User: How does an antibody grip a surface where long, positively charged side chains lie among leucines and the occasional acid? The target is tRNA 2-thiouridine synthesizing protein A from Hyphomicrobiales, and the binder is an Fv.

Target: MAVKRRMAALLPVAGQGAYDTGMKTIPLDLRGLKCPLPVLRVRKALGEAAAGSLLVVECTDPLTSIDLPNLIRETGDAIESRPGEGPVLVFHIRKTASADPREPTP

Starting Fv: VH: QVQLKESGPGLVQPSQTLSLTCTVSGFSLTDYKVNWVRQATGRGLEWMGGVNVKGYANYNSALKSRLTITRDTSKSQVFLKMHSLQSEDTATYYCAREESDGWLNSFGMDAWGQGTTVTVSS VL: DIQMTQSPASLSASLGETVTIECRASEDIDNELAWYQQKPGKSPQLLIYNADNLATGVPSRFSGSGSGTQYSLKINSLQSEDVASYFCQHDIPFPYTFGGGTKLELK

This is the structural model for those sequences.
């Protein structure tokens, strides 16, 4: 597919609202994406996010219930909430404090 | 008009620390990422790392243990500091801006500095 | 880390020919790929972003295509100013990596 995926990044209208409120919540709409793409997108978002940020990730691929916890174990971040029942799987992923001394604190 | 300019020492001795500055104009560091990319003579391009619009840095895995990238948005400057230089670090060092949507997508490095050559020799 | 493999490493072509440069990623990068042109003695310049979007000011004889792990840069009707090295680069996930480059020369 040549059409670029911008939906998840466009949901927080350029991030301005969350940026201005002091809240560190990043909504990621990954519905319709199949593995390995949700993992790829979450990995990129974790690389961009400040320590303490909360990623609210919406998925529909059932493999994400295995793949995202495995990714988060690998990165050392935290899953604070896992999906319940339903067609949309919602993960709450907390970017933990980095060992890198140059990363700004929230 | 968008400009980036690298500055720093041209000659450094092995084991010393390299400090480079990228001075930008025509855009804000709060709107664009800035990356450091180097190129040894006659060789390919190597991404070293970059700092995003919120000031967080990411690094090439091979360089991470000795590399720090920071910025000062009020001075429109991005800094590269790399410890423990070796002869293999002899290269031209570029800074380049990168447009992104803030979280997931990149639209490439669309403006580059002219580069600054650093030679590591004893 | 994702490895980017370019082929060929070098090629020679005549004016007016069409050339194609290939880039393969070790993992699916979902079209998050850029192409850069570097003329001798100059800084790199962006040609293509997101696999197939022409950057501002780039002639339409350049085009990009591909998906998944396999991508191509095509130059139609080669001109003398196209003598350069060409690099692909992915931007997902970190760290970014470049391909090894392709040096294009005139016959």
């Amino acid at each position: 597919m040549a059409v670029k995926r911008r939906m998840a990044a466009l949901l927080p209208v350029a991030g301005q609202g969350a940026y201005d409120t002091g809240m560190k919540t990043i909504p990621l709409d990954l519905r319709g994406l199949k593995c390995p793409l949700p993992v790829l997108r979450v990995r990129k978002a974790l690389g961009e996010a400040a320590a303490g940020s909360l990623l609210v990730v919406e998925c529909t691929d059932p493999l994400t219930s295995i793949d995202l916890p495995n990714l988060i174990r690998e990165t050392g971040d935290a899953i604070e909430s896992r999906p319940g029942e339903g067609p949309v799987l919602v993960f709450h992923i907390r970017k933990t404090a980095s060992a890198d001394p140059r990363e700004p604190t929230p | 008009q968008v400009q980036l300019k690298e500055s720093g020492p041209g000659l450094v001795q092995p084991s010393q620390t390299l400090s480079l500055t990228c001075t930008v104009s025509g855009f804000s560091l709060t709107d664009y990422k800035v990356n450091w990319v180097r190129q040894a003579t006659g060789r390919g391009l190597e991404w070293m790392g970059g700092v995003n619009v919120k000031g967080y840095a990411n690094y090439n895995s091979a360089l991470k243990s000795r590399l720090t990238i920071t910025r000062d948005t009020s001075k429109s400057q991005v800094f590269l500091k790399m410890h423990s230089l070796q002869s293999e670090d002899t290269a031209t060092y570029y800074c380049a801006r990168e447009e992104s949507d803030g979280w997931l997508n990149s639209f490439g490095m669309d403006a580059w500095g002219q580069g600054t050559t650093v030679t590591v020799s004893s | 880390d994702i490895q980017m493999t370019q082929s060929p490493a070098s090629l020679s072509a005549s004016l007016g020919e069409t050339v194609t440069i290939e880039c393969r990623a070790s993992e699916d990068i979902d079209n998050e790929l850029a192409w850069y042109q570097q003329k001798p003695g100059k800084s790199p310049q962006l040609l293509i972003y997101n696999a197939d979007n022409l950057a501002t000011g780039v002639p339409s004889r350049f085009s990009g295509s591909g998906s998944g792990t396999q991508y191509s840069l095509k130059i139609n009707s080669l001109q003398s100013e196209d003598v350069a090295s060409y690099f692909c680069q992915h931007d997902i996930p970190f760290p970014y990596t470049f391909g090894g480059g392709t040096k294009l020369e005139l016959k």

Expert: It has to accommodate both charge and exposed hydrocarbon, much of it along a helix. All structures and binding effects here are computational predictions, with no experimental measurements behind them. Numbering is sequential along each chain; antibody residues are marked heavy or light, and the rest are the target's.

User: What does the first trial, heavy A57T, do?

Expert: It is predicted to be harmful. Heavy Ala57 in CDR-H2 has no stable contact, and the threonine variant cannot be placed reliably, so contacts offer no explanation.

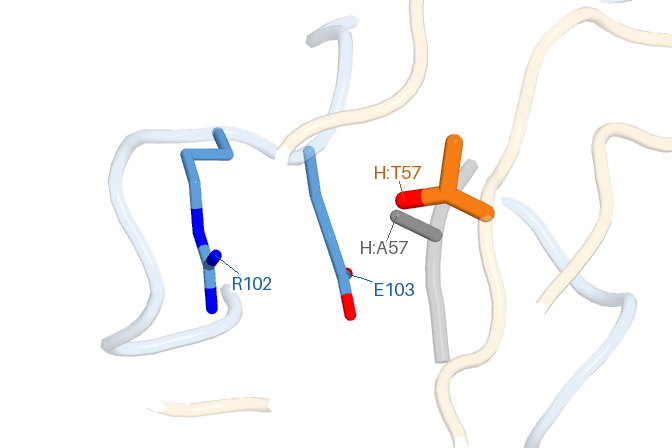
Heavy A57T near target Arg102 and Glu103, with the old side chain gray, the new one orange and target residues blue. In every panel, a dashed line is a polar contact in that particular model; only those that persist from model to model count as bonds in the text.

User: And heavy V34I with heavy N58D?

Expert: The pair is predicted to be very harmful. Heavy Val34 in CDR-H1 makes no lasting contact, while heavy Asn58 in CDR-H2 hydrogen-bonds to the Gly47 backbone. The variant's pose is uncertain. Aspartate lacks the amide's hydrogen-bond donor, which may matter, but either mutation could be responsible.

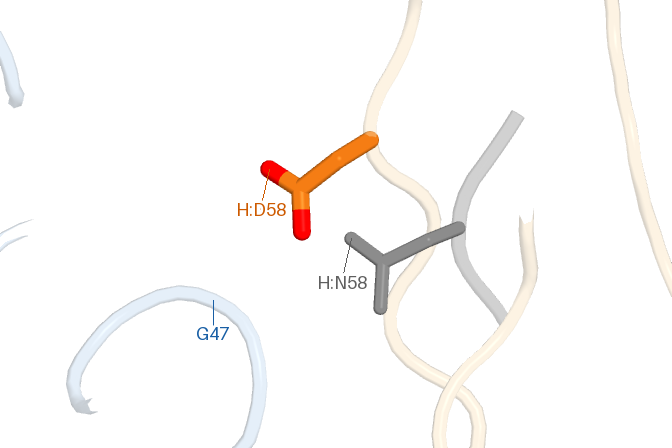
Heavy N58D beside target Gly47.

User: What about light D28K?

Expert: The prediction is strongly harmful. Light Asp28 in CDR-L1 rests against Leu37, and lysine leaves no dependable pose. Possibly the added positive charge is unwelcome near this basic helix.

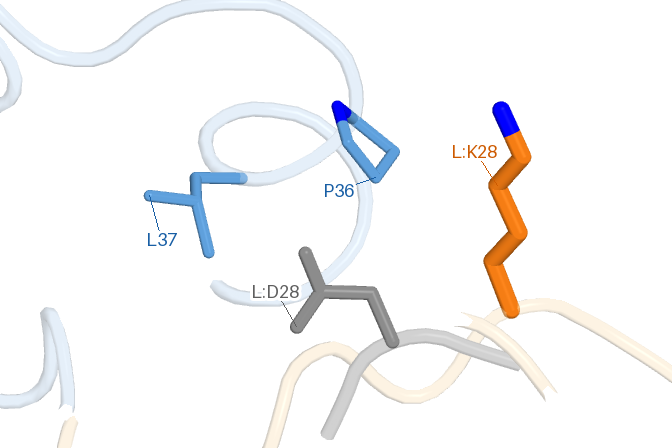
Light D28K with target Pro36 and Leu37.

User: Suppose heavy K33H comes with light F94T?

Expert: Together they are predicted to be very harmful. Heavy Lys33 in CDR-H1 forms a salt bridge with Glu48, despite nearby Lys44. Light Phe94 in CDR-L3 lies against Lys44, Gly47 and Glu48. The variant has no trustworthy placement; losing the charge, the ring or both could explain it.

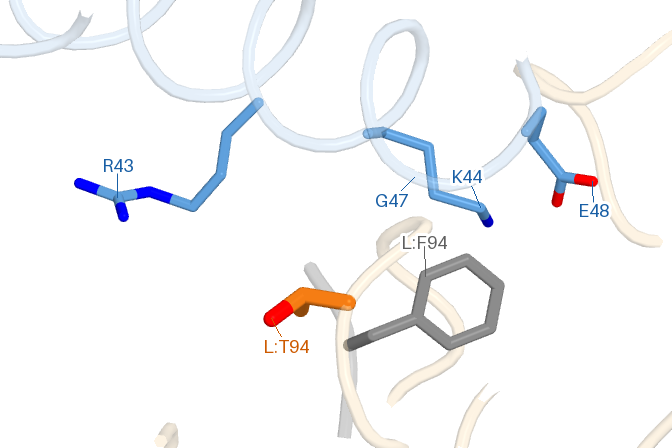
Light F94T, laid onto the earlier pose, with target Arg43, Lys44, Gly47 and Glu48.

User: How does light D30Q fare?

Expert: It is predicted to be severely harmful. Light Asp30 in CDR-L1 touches Leu37 and pairs with Arg41. Neutral glutamine cannot form that salt bridge, though the pose is too uncertain to establish the cause.

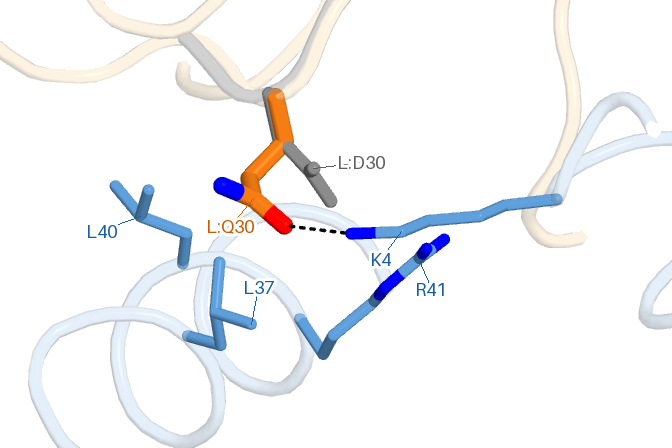
Light D30Q with target Lys4, Leu37, Leu40 and Arg41.

User: What of heavy N58F plus heavy N105L?

Expert: This combination is also predicted to be very harmful, with no reliable pose. Heavy Asn58 bonds to the Gly47 backbone, and heavy Asn105 in CDR-H3 to that of Arg5. Neither new side chain can hydrogen-bond, a plausible cost that cannot be divided between them.

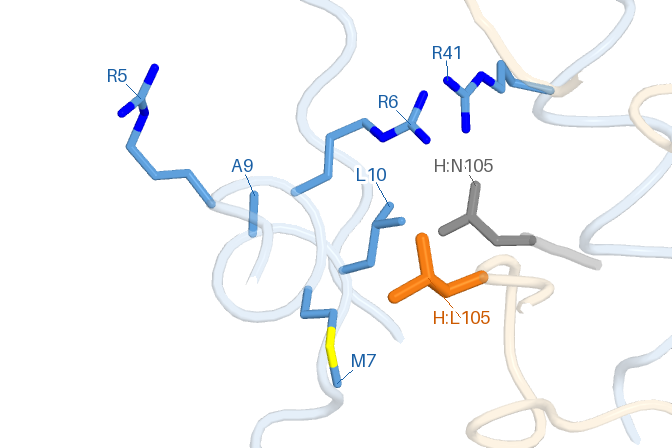
Heavy N105L near target Arg5, Arg6, Met7 and Arg41.

User: And light A55E?

Expert: It is predicted to be harmless, without a gain. Neither residue at this CDR-L2 position keeps contact with the target, so the new charge apparently finds no partner.

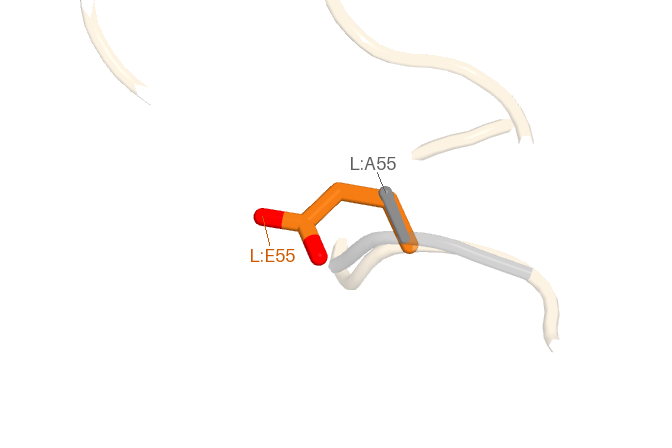
Light A55E, with the old binder laid onto the new pose and no target residue close enough to draw.

User: What happens with heavy K54V and light F94E?

Expert: The predicted effect is very harmful, and the pose is unresolved. Heavy Lys54 in CDR-H2 has no steady partner, whereas replacing light Phe94 swaps a contacting ring for an acid near Glu48. Repulsion is conceivable, but neither mutation is isolated. The starting design remains the running best.

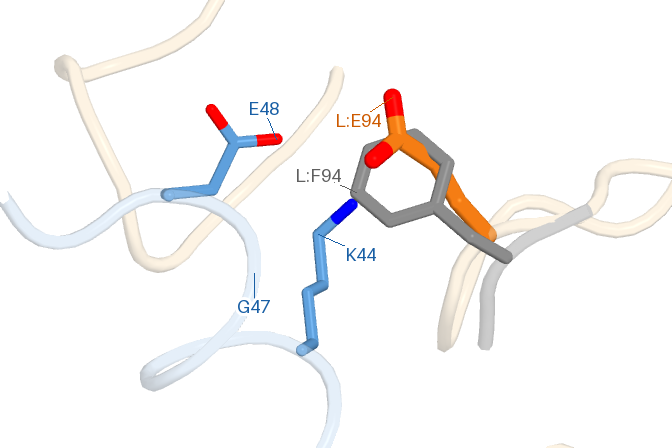
Light F94E with target Lys44, Gly47 and Glu48.

User: How about heavy Y56I with heavy G102P?

Expert: They are predicted to be helpful, and both enter the running best. In CDR-H2, heavy Tyr56 touches Ala49, Ala50, Glu103 and Pro104; isoleucine keeps only Ala50. In CDR-H3, heavy Gly102 grazes Glu48, while proline makes no stable contact.

The pose shifts. Heavy Asn58 gains packing with Gly47, heavy Leu104 with Glu48, and light Ile2 with Leu40. Heavy Trp103 leaves Ile26, heavy Leu104 leaves Arg41, and light Ile92 leaves Lys44. Proline may stiffen the loop, but the benefit belongs to the pair.

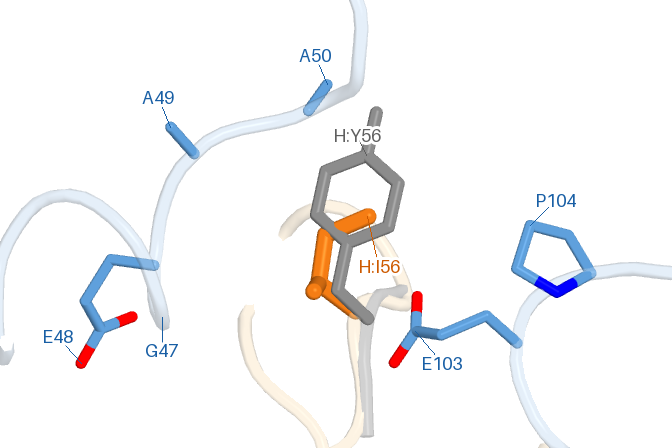
Heavy Y56I with target Ala49, Ala50, Glu103 and Pro104.

User: What do heavy W103P and heavy L104F do?

Expert: This CDR-H3 pair is predicted to be helpful and is carried forward. Heavy Trp103 only brushes Leu10 and Pro27, whereas proline nestles against Ile26, Leu28 and Ala45. Heavy Leu104 touches Ala45 and Glu48; phenylalanine instead reaches Leu28, Leu30, Arg41 and Lys44, with a backbone hydrogen bond to Lys44. Light Ile2 loses Leu40. Together they seem to fit the hydrophobic patch between strand and helix better.

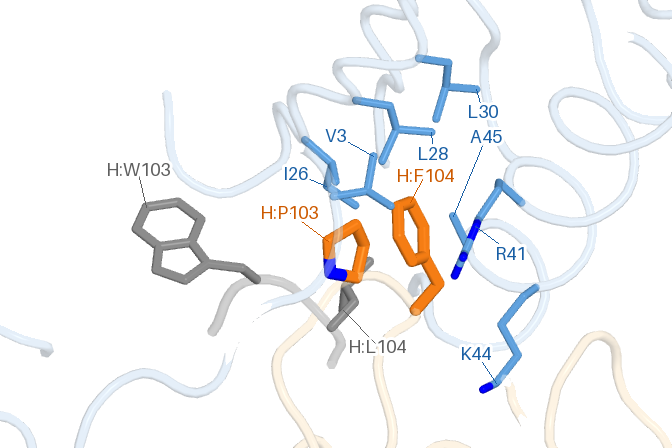
Heavy W103P and L104F with target Ile26, Leu28, Leu30, Arg41, Lys44 and Ala45.

User: And light E32F?

Expert: A very harmful effect is predicted. Light Glu32 in CDR-L1 forms salt bridges with Lys4 and Arg41 and lies along Arg41. The variant cannot be positioned with confidence, and the ring probably fails to compensate for the lost charge.

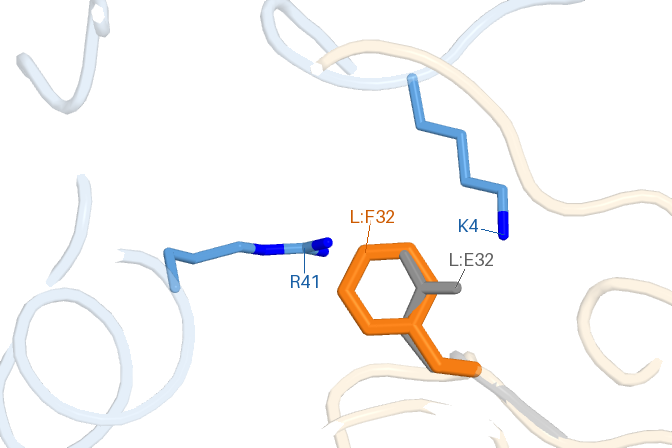
Light E32F, laid onto the earlier pose, with target Lys4 and Arg41.

User: What about heavy K54E?

Expert: It is predicted to be helpful and joins the running best. Heavy Lys54 has no lasting contact, but glutamate reaches Lys24 on a strand and forms a salt bridge. That new charge pairing is the likely reason.

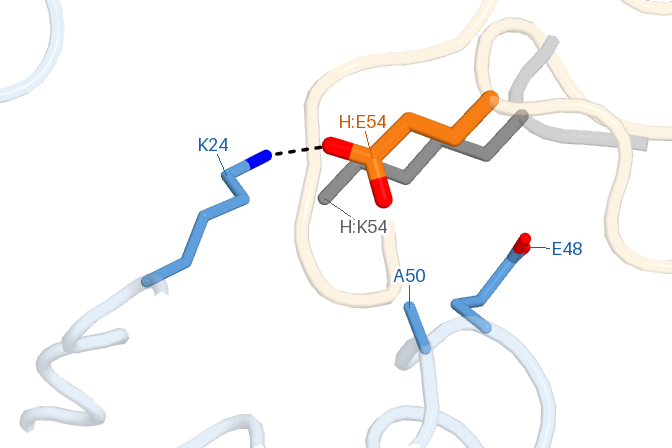
Heavy K54E with target Lys24, Glu48 and Ala50.

User: What if heavy A57T comes with heavy S100T?

Expert: The pair is predicted to be harmless, but no improvement, and is not kept. Heavy Thr57 skims Glu103 and Pro104, which alanine does not, and heavy position 100 in CDR-H3 stays out of steady contact. Heavy Ile56 gains Glu48, and heavy Lys33 no longer crowds Lys44. The earlier cost of heavy A57T thus seems to depend on context.

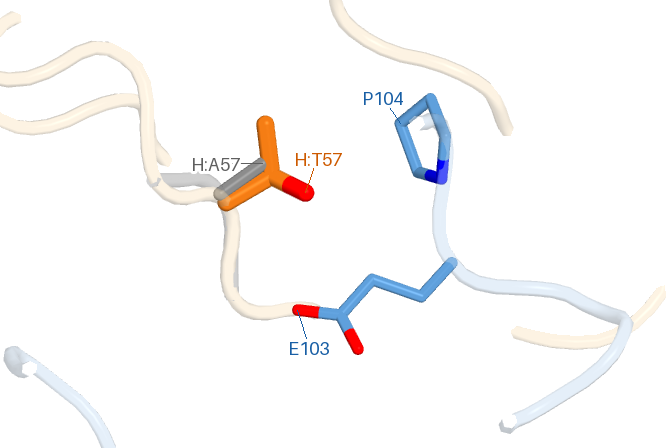
Heavy A57T with target Glu103 and Pro104.

User: How does light P93V do?

Expert: The mutation is predicted to be helpful, so the running best takes it. Light Pro93 in CDR-L3 touches Leu40, Arg43 and Lys44; valine keeps Leu40 and Arg43. The contacts do not explain the gain, though releasing proline's backbone constraint might.

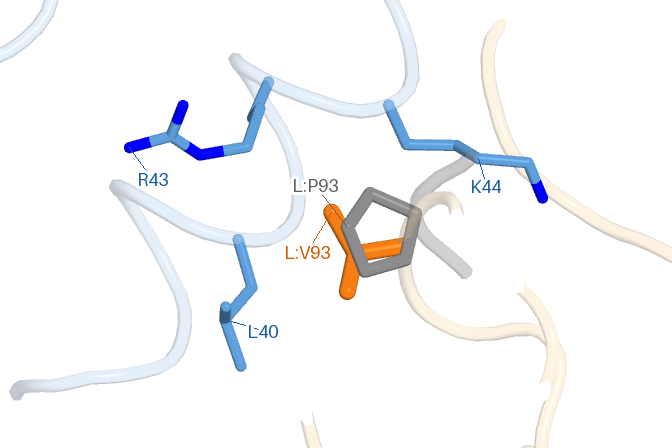
Light P93V with target Leu40, Arg43 and Lys44.

User: And heavy F104T?

Expert: The prediction is harmless, about level with the running best, which keeps phenylalanine. Threonine gives up Leu28 and Leu30, retains Arg41, Lys44 and the backbone bond, touches Ala45 and hydrogen-bonds to Arg41. Heavy Thr68 also meets Arg102. Polar bonding may offset the lost hydrophobic contact.

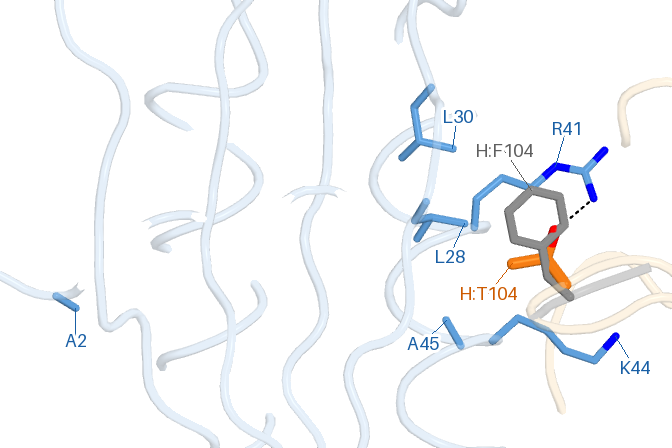
Heavy F104T with target Leu28, Leu30, Arg41, Lys44 and Ala45.

User: What does light D30F do?

Expert: It is predicted to be harmless, with no advantage, and aspartate stays. Phenylalanine trades the Arg41 salt bridge for contact with Pro36 and Leu40, keeping Leu37. Light Asp28 loses Pro36 and Leu37, and light Glu32 stops packing against Arg41, while heavy Ser106 bonds to Lys44 and heavy Thr68 touches Arg102. The ring may repay the lost charge as glutamine could not, although the surrounding design also differs.

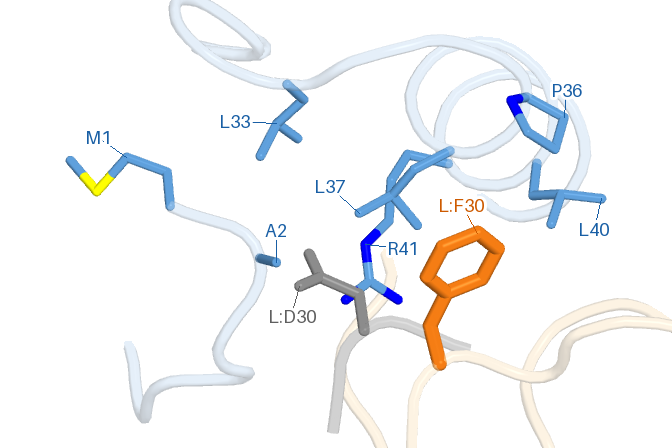
Light D30F with target Pro36, Leu37, Leu40 and Arg41.

User: Which design is best overall?

Expert: The one with heavy K54E, Y56I, G102P, W103P and L104F and light P93V. It is predicted to bind far better than the start, with a confidently modelled interface.

Final Fv: VH: QVQLKESGPGLVQPSQTLSLTCTVSGFSLTDYKVNWVRQATGRGLEWMGGVNVEGIANYNSALKSRLTITRDTSKSQVFLKMHSLQSEDTATYYCAREESDPPFNSFGMDAWGQGTTVTVSS VL: DIQMTQSPASLSASLGETVTIECRASEDIDNELAWYQQKPGKSPQLLIYNADNLATGVPSRFSGSGSGTQYSLKINSLQSEDVASYFCQHDIVFPYTFGGGTKLELK

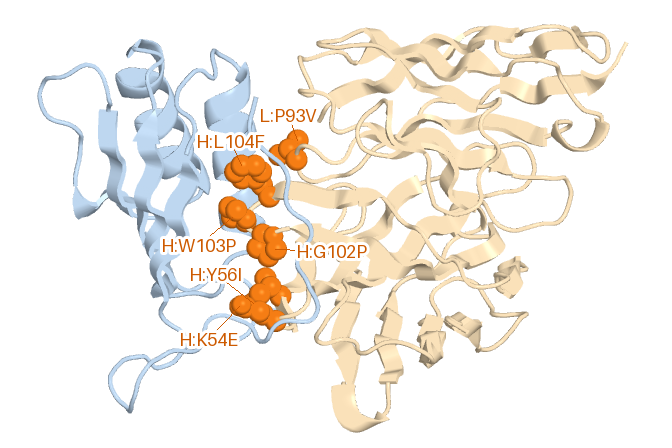
The final complex, with the target pale blue, the binder pale orange and side chains that differ from the start as orange spheres.

User: So what does this target want from a binder?

Expert: The predictions favor acids facing its basic residues: light Glu32 at Lys4 and Arg41, and heavy Glu54 at Lys24. Light position 30 takes either aspartate for Arg41 or phenylalanine for the adjacent hydrophobic surface. Heavy Lys33 and Asn52 meet Glu48, and heavy Asn58 bonds to the Gly47 backbone.

They also favor close nonpolar contact: heavy Pro103 at Ile26 and Leu28, heavy Ile56 at Ala49 and Ala50 (introduced with heavy Pro102), and light Ile92, Val93 and Phe94 along the helix. Heavy position 104 accepts phenylalanine or a hydrogen-bonding threonine.

They disfavor lysine at light 28, glutamine at light 30 and phenylalanine at light 32. Replacing heavy Lys33, Asn58, Asn105 or light Phe94 also looks risky, though that evidence comes only from paired mutations.